Shaping a minibinder against a glycosyltransferase domain

An arginine projecting from one of the target's helices was the landmark of this site, met in the starting design by both aromatic and acidic side chains. More arginines lay around it, with leucines, valines and alanines between them. The target was a glycosyltransferase subfamily 4-like N-terminal domain-containing protein from Nocardioidaceae, and the binder was a helical protein of 80 residues.

Target sequence: MRALTVIAEMGSGGAERVVTDLVGHLVATGHEACVASSGGWRADALAVAGVCTLEVPLRESGPGSLARAVARLRRETAARPVDVVHAHNVRATLAAHLATRVGRRTKPPLVTTVHGLADADYPRAARLLAVCDAVVAVSDDVAGRLARGGVDERRLRVVENAVPPPVFRPGGSDQVRDELGLTGPMPVVLCVARLASPKRVDLLLDAWTDVPDVTLLVVGDGPDREALERRAAPSGDRVRFLGERRDVDRLLGAADLLVLPSDREGLPMAVLEAMAAGVPVVASAVGGIPQLGADVVELVAEPRPEAFAAAVRRVLDDQDRYRAMATAGRDLVDQRFSSSRMQSGYALVFEDVQKVRRTS

Starting binder: MTKEELKKLSDKELAKLFMKAHKDQFLDVLEFLSSSSDSLEESFEYWATKFIRDLKKAFLEDGDDTEEDFYDWFIDQVFD

Every structure and every shift in binding described here was computed, not measured.

The landmark was target Arg74, contacted by binder Phe59, Asp65 and Trp73. The binder's second helix lay against target Leu94, Leu98 and the stretch from Asp121 to Leu128. Its third helix followed the target from Pro63 to Arg75, and its fourth reached Leu98 and the loop beyond. Each variant was made from the baseline, the best design up to that point, and compared with it. All changes were to the binder.

1. Against the starting design, Asp28 to Glu, Phe32 to Lys and Gln77 to Tyr likely lost heavily on binding. In the baseline, Asp28 formed a salt bridge with target Arg127, Phe32 lay against Asp121 and Arg124, and Gln77, on the fourth helix, hydrogen bonded to the backbone of Arg101. The variant could not be placed reliably, so its contacts were unknown. A lysine beside Arg124 might have been repelled, but any of the changes could have been responsible.

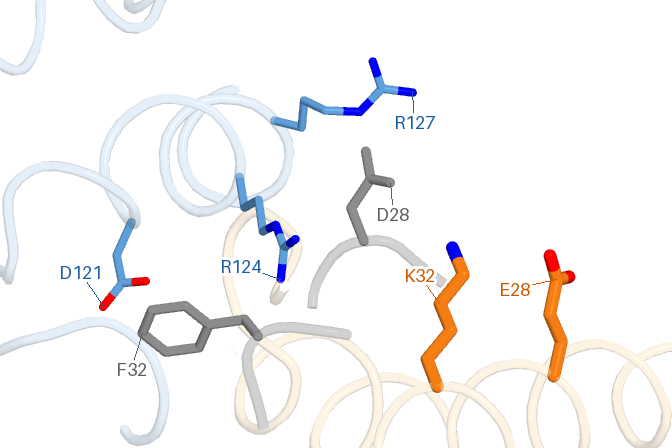
Binder Phe32 to Lys and Asp28 to Glu, overlaid on the earlier pose near target Asp121, Arg124 and Arg127, with old side chains gray, new ones orange and target residues blue. Dashes in these pictures mark polar contacts in a single prediction; the description keeps to bonds found in a majority of the models.

2. Leu55 to Met, on its own, was predicted to be strongly unfavorable. The leucine, on the third helix, had rested against target Ala67, Val70 and Ala71, and with methionine no dependable arrangement of the complex emerged. Both side chains are hydrophobic, so I suspected shape: this patch of small residues may suit a compact, branched leucine better than a longer, flexible chain.

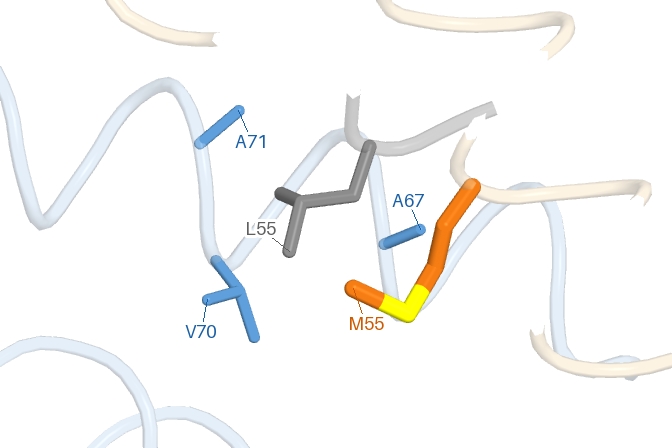
Binder Leu55 to Met beside target Ala67, Val70 and Ala71.

3. With Phe32 to Ile and Ser34 to Asp, the modelled complex weakened sharply. The first change removed the ring that had met target Asp121 and Arg124, and the second put a charge on a loop residue that had no consistent contact. The binder's position was again uncertain, so the contacts could not say which change mattered.

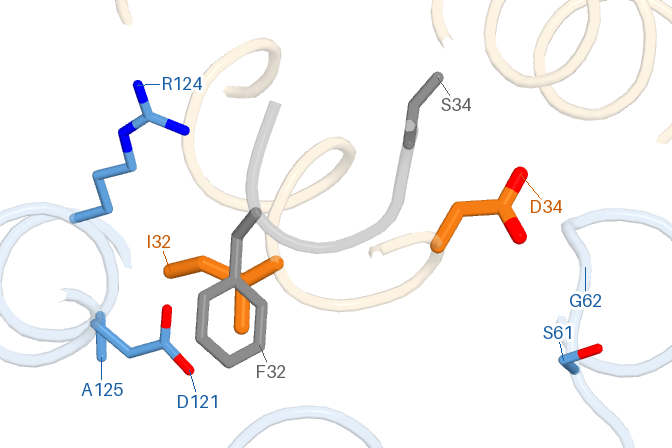
Binder Phe32 to Ile and Ser34 to Asp, with target Ser61, Gly62, Asp121, Arg124 and Ala125.

4. In the variant carrying Lys50 to His and Phe59 to Tyr, predicted binding was greatly diminished. Both sat on the third helix, Lys50 against target Pro63 and Phe59 against Ala71 and Arg74. Histidine shortens the reach of the first, and tyrosine adds a hydroxyl that might be awkward to bury at the second. With no trustworthy placement for the variant, these remained guesses, and the starting design was still the baseline.

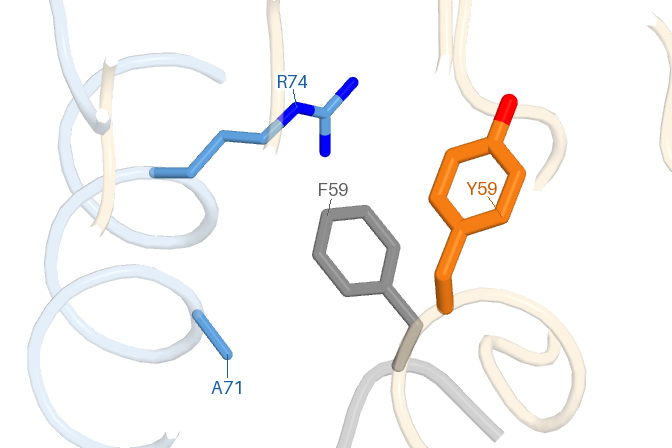
Binder Phe59 to Tyr, superposed on the earlier pose beside target Ala71 and Arg74.

5. Phe26 to Ile, Asp62 to Glu and Gln77 to Leu together likely won on binding, and became the baseline. Asp62 had paired with target Arg75. The longer glutamate lay along Ala71 and Arg72, formed a salt bridge with Arg72 and made a backbone hydrogen bond to Arg75. Leu77 gave up the hydrogen bond to Arg101 but kept Leu98 and added Val102, which binder Trp73 now also reached. Ile26 only grazed the surface where phenylalanine had covered Leu94 and Leu98. The acid's longer reach and the nonpolar contact at Val102 were both plausible contributors, though neither was tested alone.

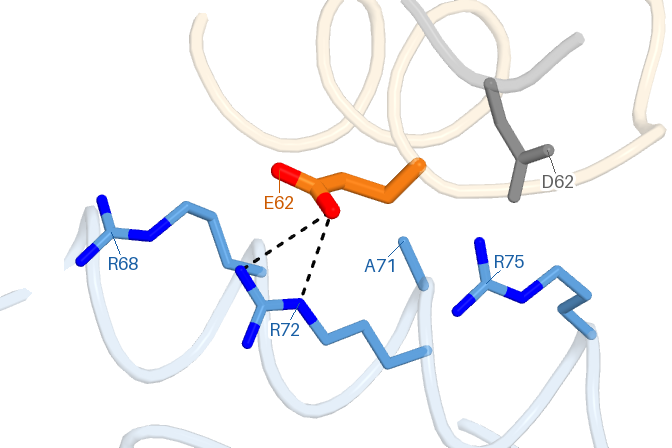
Binder Asp62 to Glu among target Arg68, Ala71, Arg72 and Arg75.

6. The effect of Gly63 to Ile was computed to be favorable, and the change was carried forward. At this end of the third helix, glycine had scarcely reached target Arg75, whereas isoleucine lay against both Arg74 and Arg75. Arginine has a hydrocarbon stem beneath its charged tip, and covering those stems probably helped. Elsewhere in the binder, Glu62 traded its hydrogen bond to Arg75 for a salt bridge, Phe59 gained target Ala71 and Phe32 gained Leu117, while Asp65 let go of Arg74.

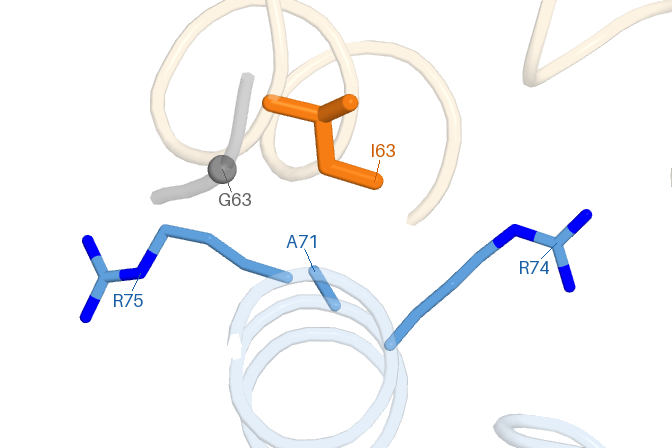
Binder Gly63 to Ile next to target Ala71, Arg74 and Arg75.

7. Owing to Leu33 to Thr, the predicted complex weakened greatly. At the end of the second helix, leucine had leaned on target Arg91 and made a backbone hydrogen bond to Ser61. Threonine met Leu66 instead, and the whole binder shifted, losing contacts with target Leu117, Leu128 and Ala71. The leucine seemed to help seat the binder in a way that a shorter, polar side chain could not.

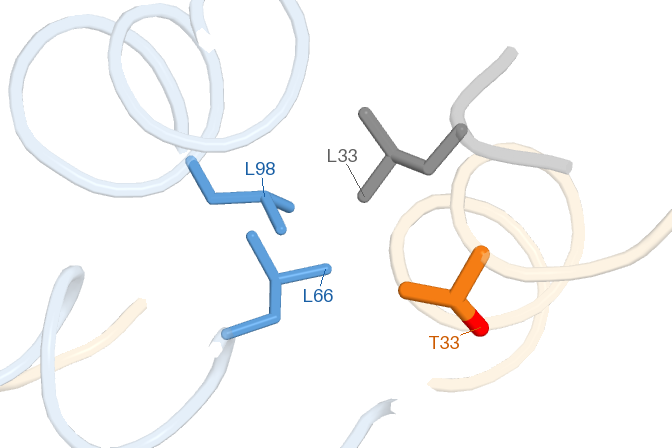
Binder Leu33 to Thr near target Leu66 and Leu98, with the old binder superposed on the new pose.

8. With Ile63 to Val, modelled binding was about preserved. Valine still met target Arg74 and Arg75 and also touched Ala71, so the smaller branched side chain apparently covered the stems about as well. The baseline kept isoleucine.

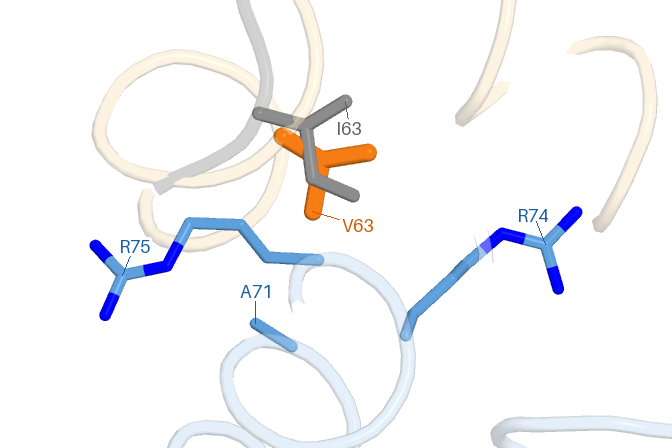
Binder Ile63 to Val with target Ala71, Arg74 and Arg75.

9. Gln25 to Tyr and Asp28 to Pro likely tied with the baseline, and were not retained. Glutamine had only brushed target Leu128, but tyrosine spread over Leu94, His97, Arg127, Leu128 and Val131 and hydrogen bonded to His97. One turn along the second helix, proline kept contact with Arg124 but lost Leu128 and the salt bridge to Arg127. A gain at one position may have cancelled a loss at the other.

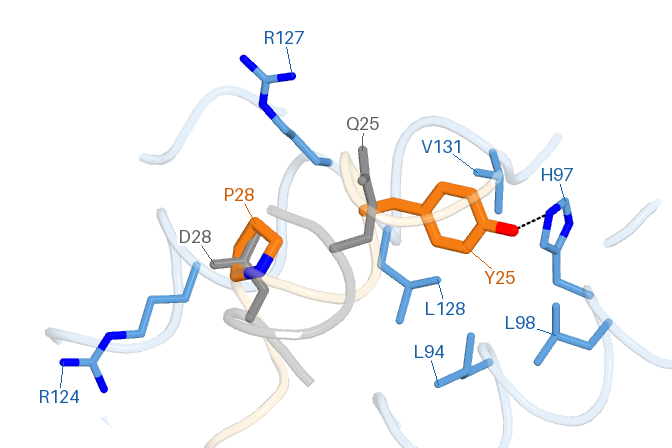
Binder Gln25 to Tyr and Asp28 to Pro, with target Leu94, His97, Leu98, Arg124, Arg127, Leu128 and Val131.

10. Val29 to Ala with Phe32 to Leu was predicted to be unfavorable, and was dropped. Alanine still touched target Leu128. Phe32, however, had by now spanned Val90, Leu117, Asp121, Arg124 and Ala125, and leucine kept only Asp121. Binder Asp28 also lost target Leu128, and binder Glu31 lost Arg124. Shrinking neighboring side chains together probably left this face of the second helix underfilled.

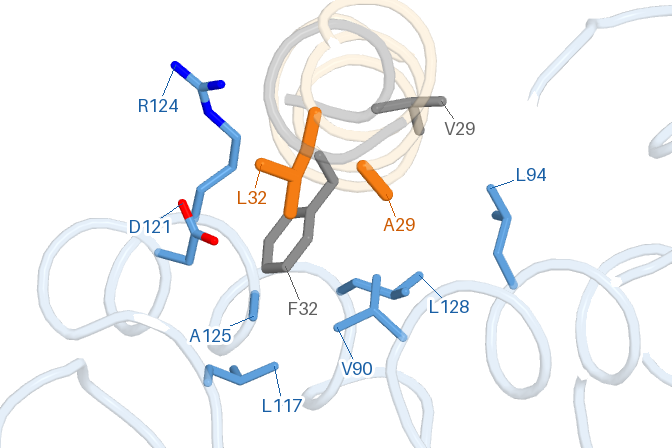
Binder Phe32 to Leu and Val29 to Ala facing target Val90, Leu94, Leu117, Asp121, Arg124, Ala125 and Leu128.

11. With Phe32 to Leu and Ser34 to Asp, the modelled complex strengthened, giving a new baseline. With Val29 in place, Leu32 held target Val90, Asp121 and Ala125. Where serine had made no lasting contact, Asp34 formed a salt bridge with Arg91 and settled against Gly62, hydrogen bonding to its backbone. That polar anchor was the most obvious source of the gain. Yet Asp34 had also been in variant 3, with Ile32 and an earlier background, and Leu32 in variant 10, so the value of each may have depended on its surroundings.

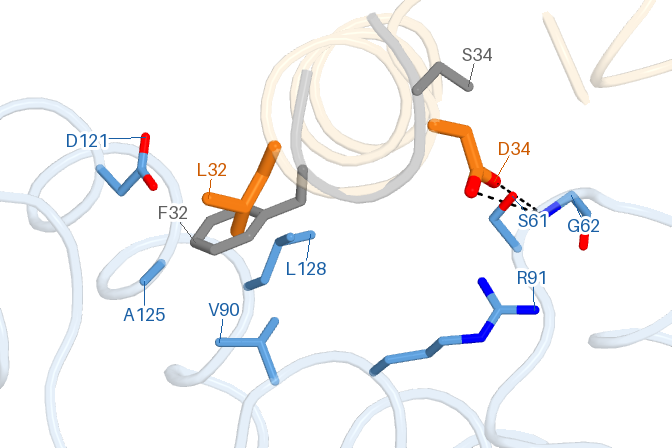
Binder Phe32 to Leu and Ser34 to Asp, with target Ser61, Gly62, Val90, Arg91, Asp121, Ala125 and Leu128.

12. Asp72 to Tyr left predicted binding essentially unchanged, and was not kept. Both side chains, on the fourth helix, did no more than skim target Gly103. The position seemed too peripheral for either a charge or a ring to matter much.

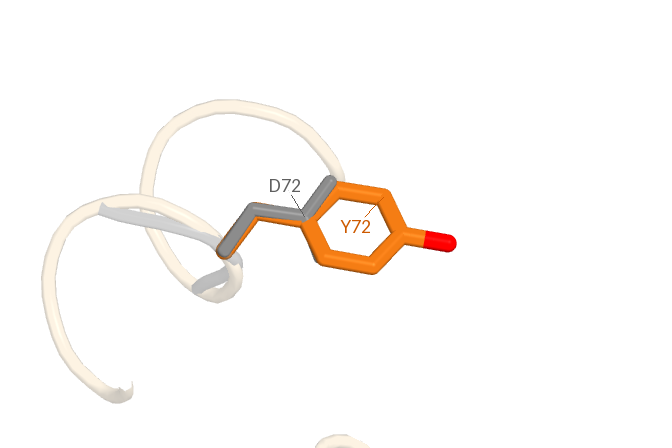
Binder Asp72 to Tyr, with no target residue near enough to be drawn.

13. Against the baseline, Glu62 to Lys and Asp72 to His likely lost by a wide margin. Glutamate had formed salt bridges with target Arg72 and Arg75, and lysine kept only a nonionic contact with Arg75. Binder Ile63 came away from both its arginines, and binder Asp69 from Arg74. His72 gained a hydrogen bond to the backbone of Gly103. Since position 72 had tolerated losing its charge, I suspected the positive lysine among the arginines, although histidine was not tested separately.

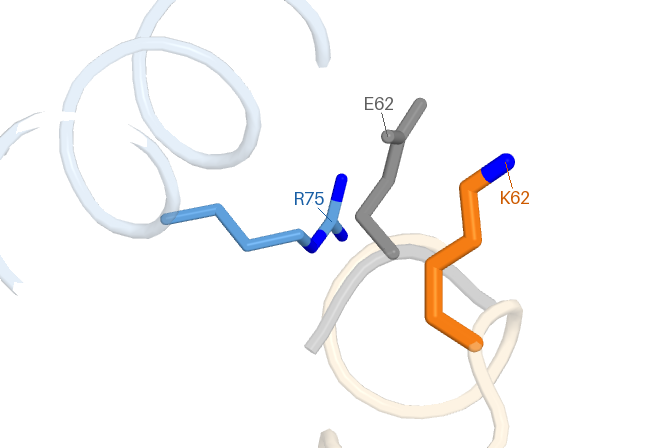
Binder Glu62 to Lys beside target Arg75, with the old binder overlaid on the new pose.

14. The computed effect of Leu27 to Ile, Asp28 to Lys and Asp34 to Ser was strongly unfavorable. Lys28 touched target Arg127 but could not replace the aspartate's salt bridges to Arg124 and Arg127. Ser34 gave up Gly62 and Arg91, and Ile27 lost a marginal contact with Arg124. Removing acids from both ends of this stretch, and adding a positive charge, plausibly explained the drop, but the shares could not be separated.

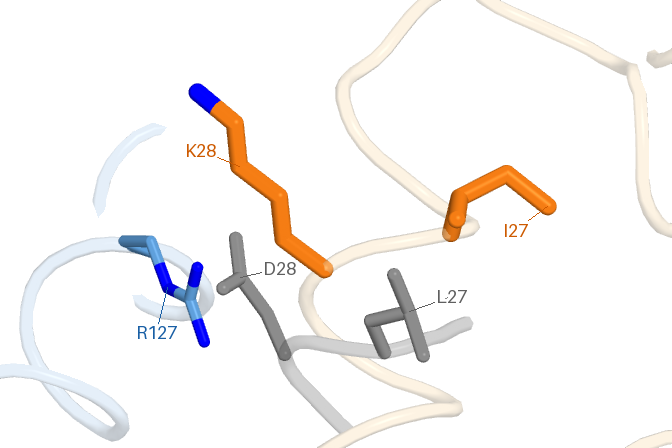
Binder Asp28 to Lys and Leu27 to Ile near target Arg127, with the old binder superposed on the new pose.

15. With Glu31 to Tyr and Phe51 to Trp, the predicted complex weakened. Tyr31 met target Arg124 much as glutamate had. On the third helix, Phe51 had covered Pro63, Leu66 and Ala67, but tryptophan reached only Pro63, and neighboring binder Trp47 lost Leu66. The contacts suggested that the larger ring fitted this patch poorly, though a cost from losing the acid remained possible.

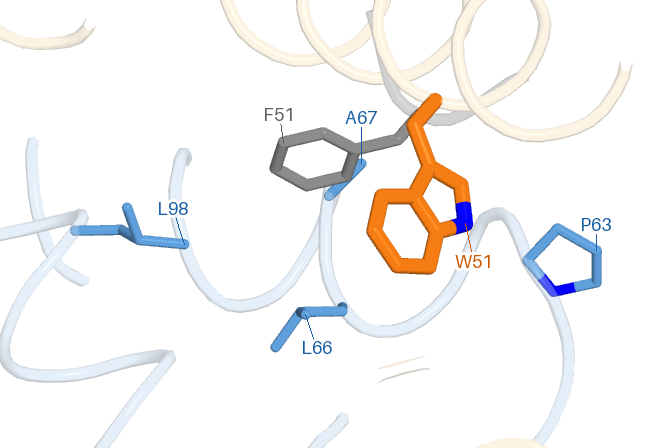
Binder Phe51 to Trp with target Pro63, Leu66, Ala67 and Leu98.

16. Asp28 to Tyr alone greatly diminished modelled binding. The ring reached target Val90, Arg124 and Ala125, but the aspartate's salt bridges to Arg124 and Arg127 were gone, and binder Glu31 took up pairing with Arg124. Binder Val29 lost target Leu128, and binder Leu32 lost Asp121. Since proline had been tolerated here alongside Tyr25, lost charge may not have been the whole story; the bulky ring probably also displaced its neighbors.

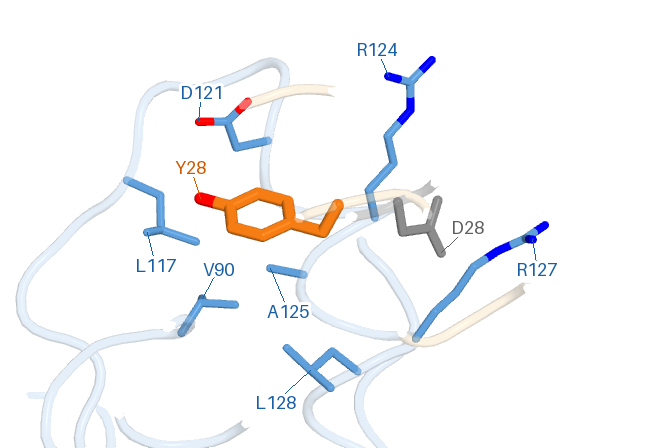
Binder Asp28 to Tyr among target Val90, Leu117, Asp121, Arg124, Ala125, Arg127 and Leu128.

17. Ala58 to Gln and Ile63 to Arg likely tied on binding, and the baseline stood. Gln58, on the third helix, rested against target Arg68 and Ala71, which alanine had hardly reached. Arg63 made no consistent contact, leaving the stems of Arg74 and Arg75, and binder Glu62 lost its salt bridge to Arg72. The glutamine may have made up for these losses.

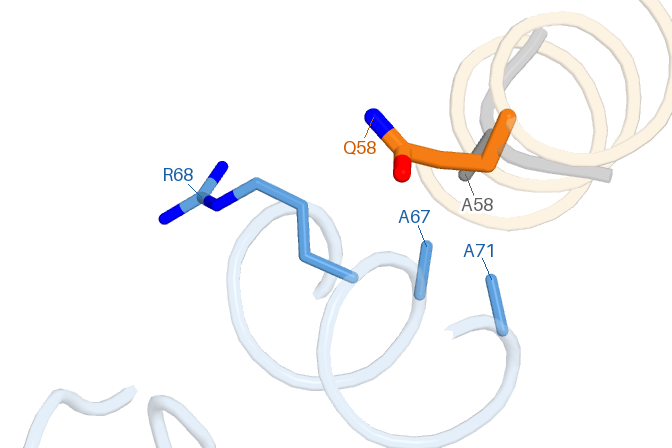
Binder Ala58 to Gln beside target Ala67, Arg68 and Ala71.

The best design overall was variant 11, which carried Phe26 to Ile, Phe32 to Leu, Ser34 to Asp, Asp62 to Glu, Gly63 to Ile and Gln77 to Leu. It was predicted to bind far better than the start, with a confidently modelled interface.

Final binder: MTKEELKKLSDKELAKLFMKAHKDQILDVLELLDSSSDSLEESFEYWATKFIRDLKKAFLEEIDDTEEDFYDWFIDLVFD

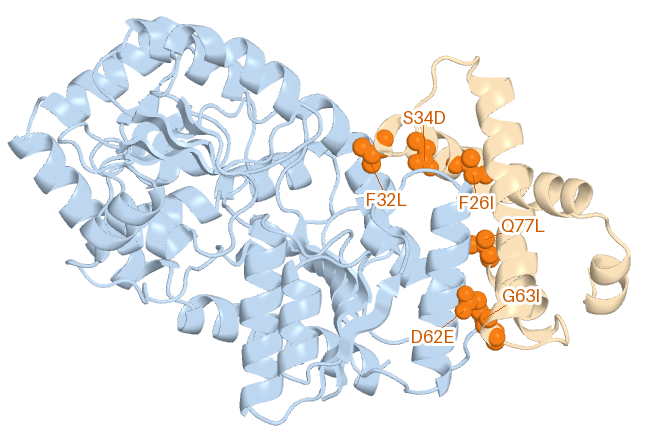
The final complex, with the target pale blue, the binder pale orange and side chains that differ from the start as orange spheres.

For this target, the predictions favored acids placed within reach of the arginines: binder Asp28 for Arg124 and Arg127, Asp34 for Arg91 and the Gly62 backbone, and Glu62 for Arg72 and Arg75. Binder Asp69 and Asp76 also paired with target Arg74 and Lys107, though neither was varied.

Between the charges, the predictions favored nonpolar side chains of matching shape. On the second helix, these were Val29 against target Leu128, and Leu32 and Leu33 around Val90. On the third, Trp47, Phe51, Leu55 and Phe59 followed the target helix from Pro63 to Arg74, and isoleucine or valine at 63 covered the stems of Arg74 and Arg75. On the fourth, Trp73 met Leu98 and joined Leu77 against Val102.

The clearest things to avoid, each predicted to be costly on its own, were methionine at binder position 55, threonine at 33 and tyrosine at 28. Combined changes also argued, less firmly, against lysine at 28, 32 or 62, tryptophan at 51, and shrinking positions 29 and 32 together.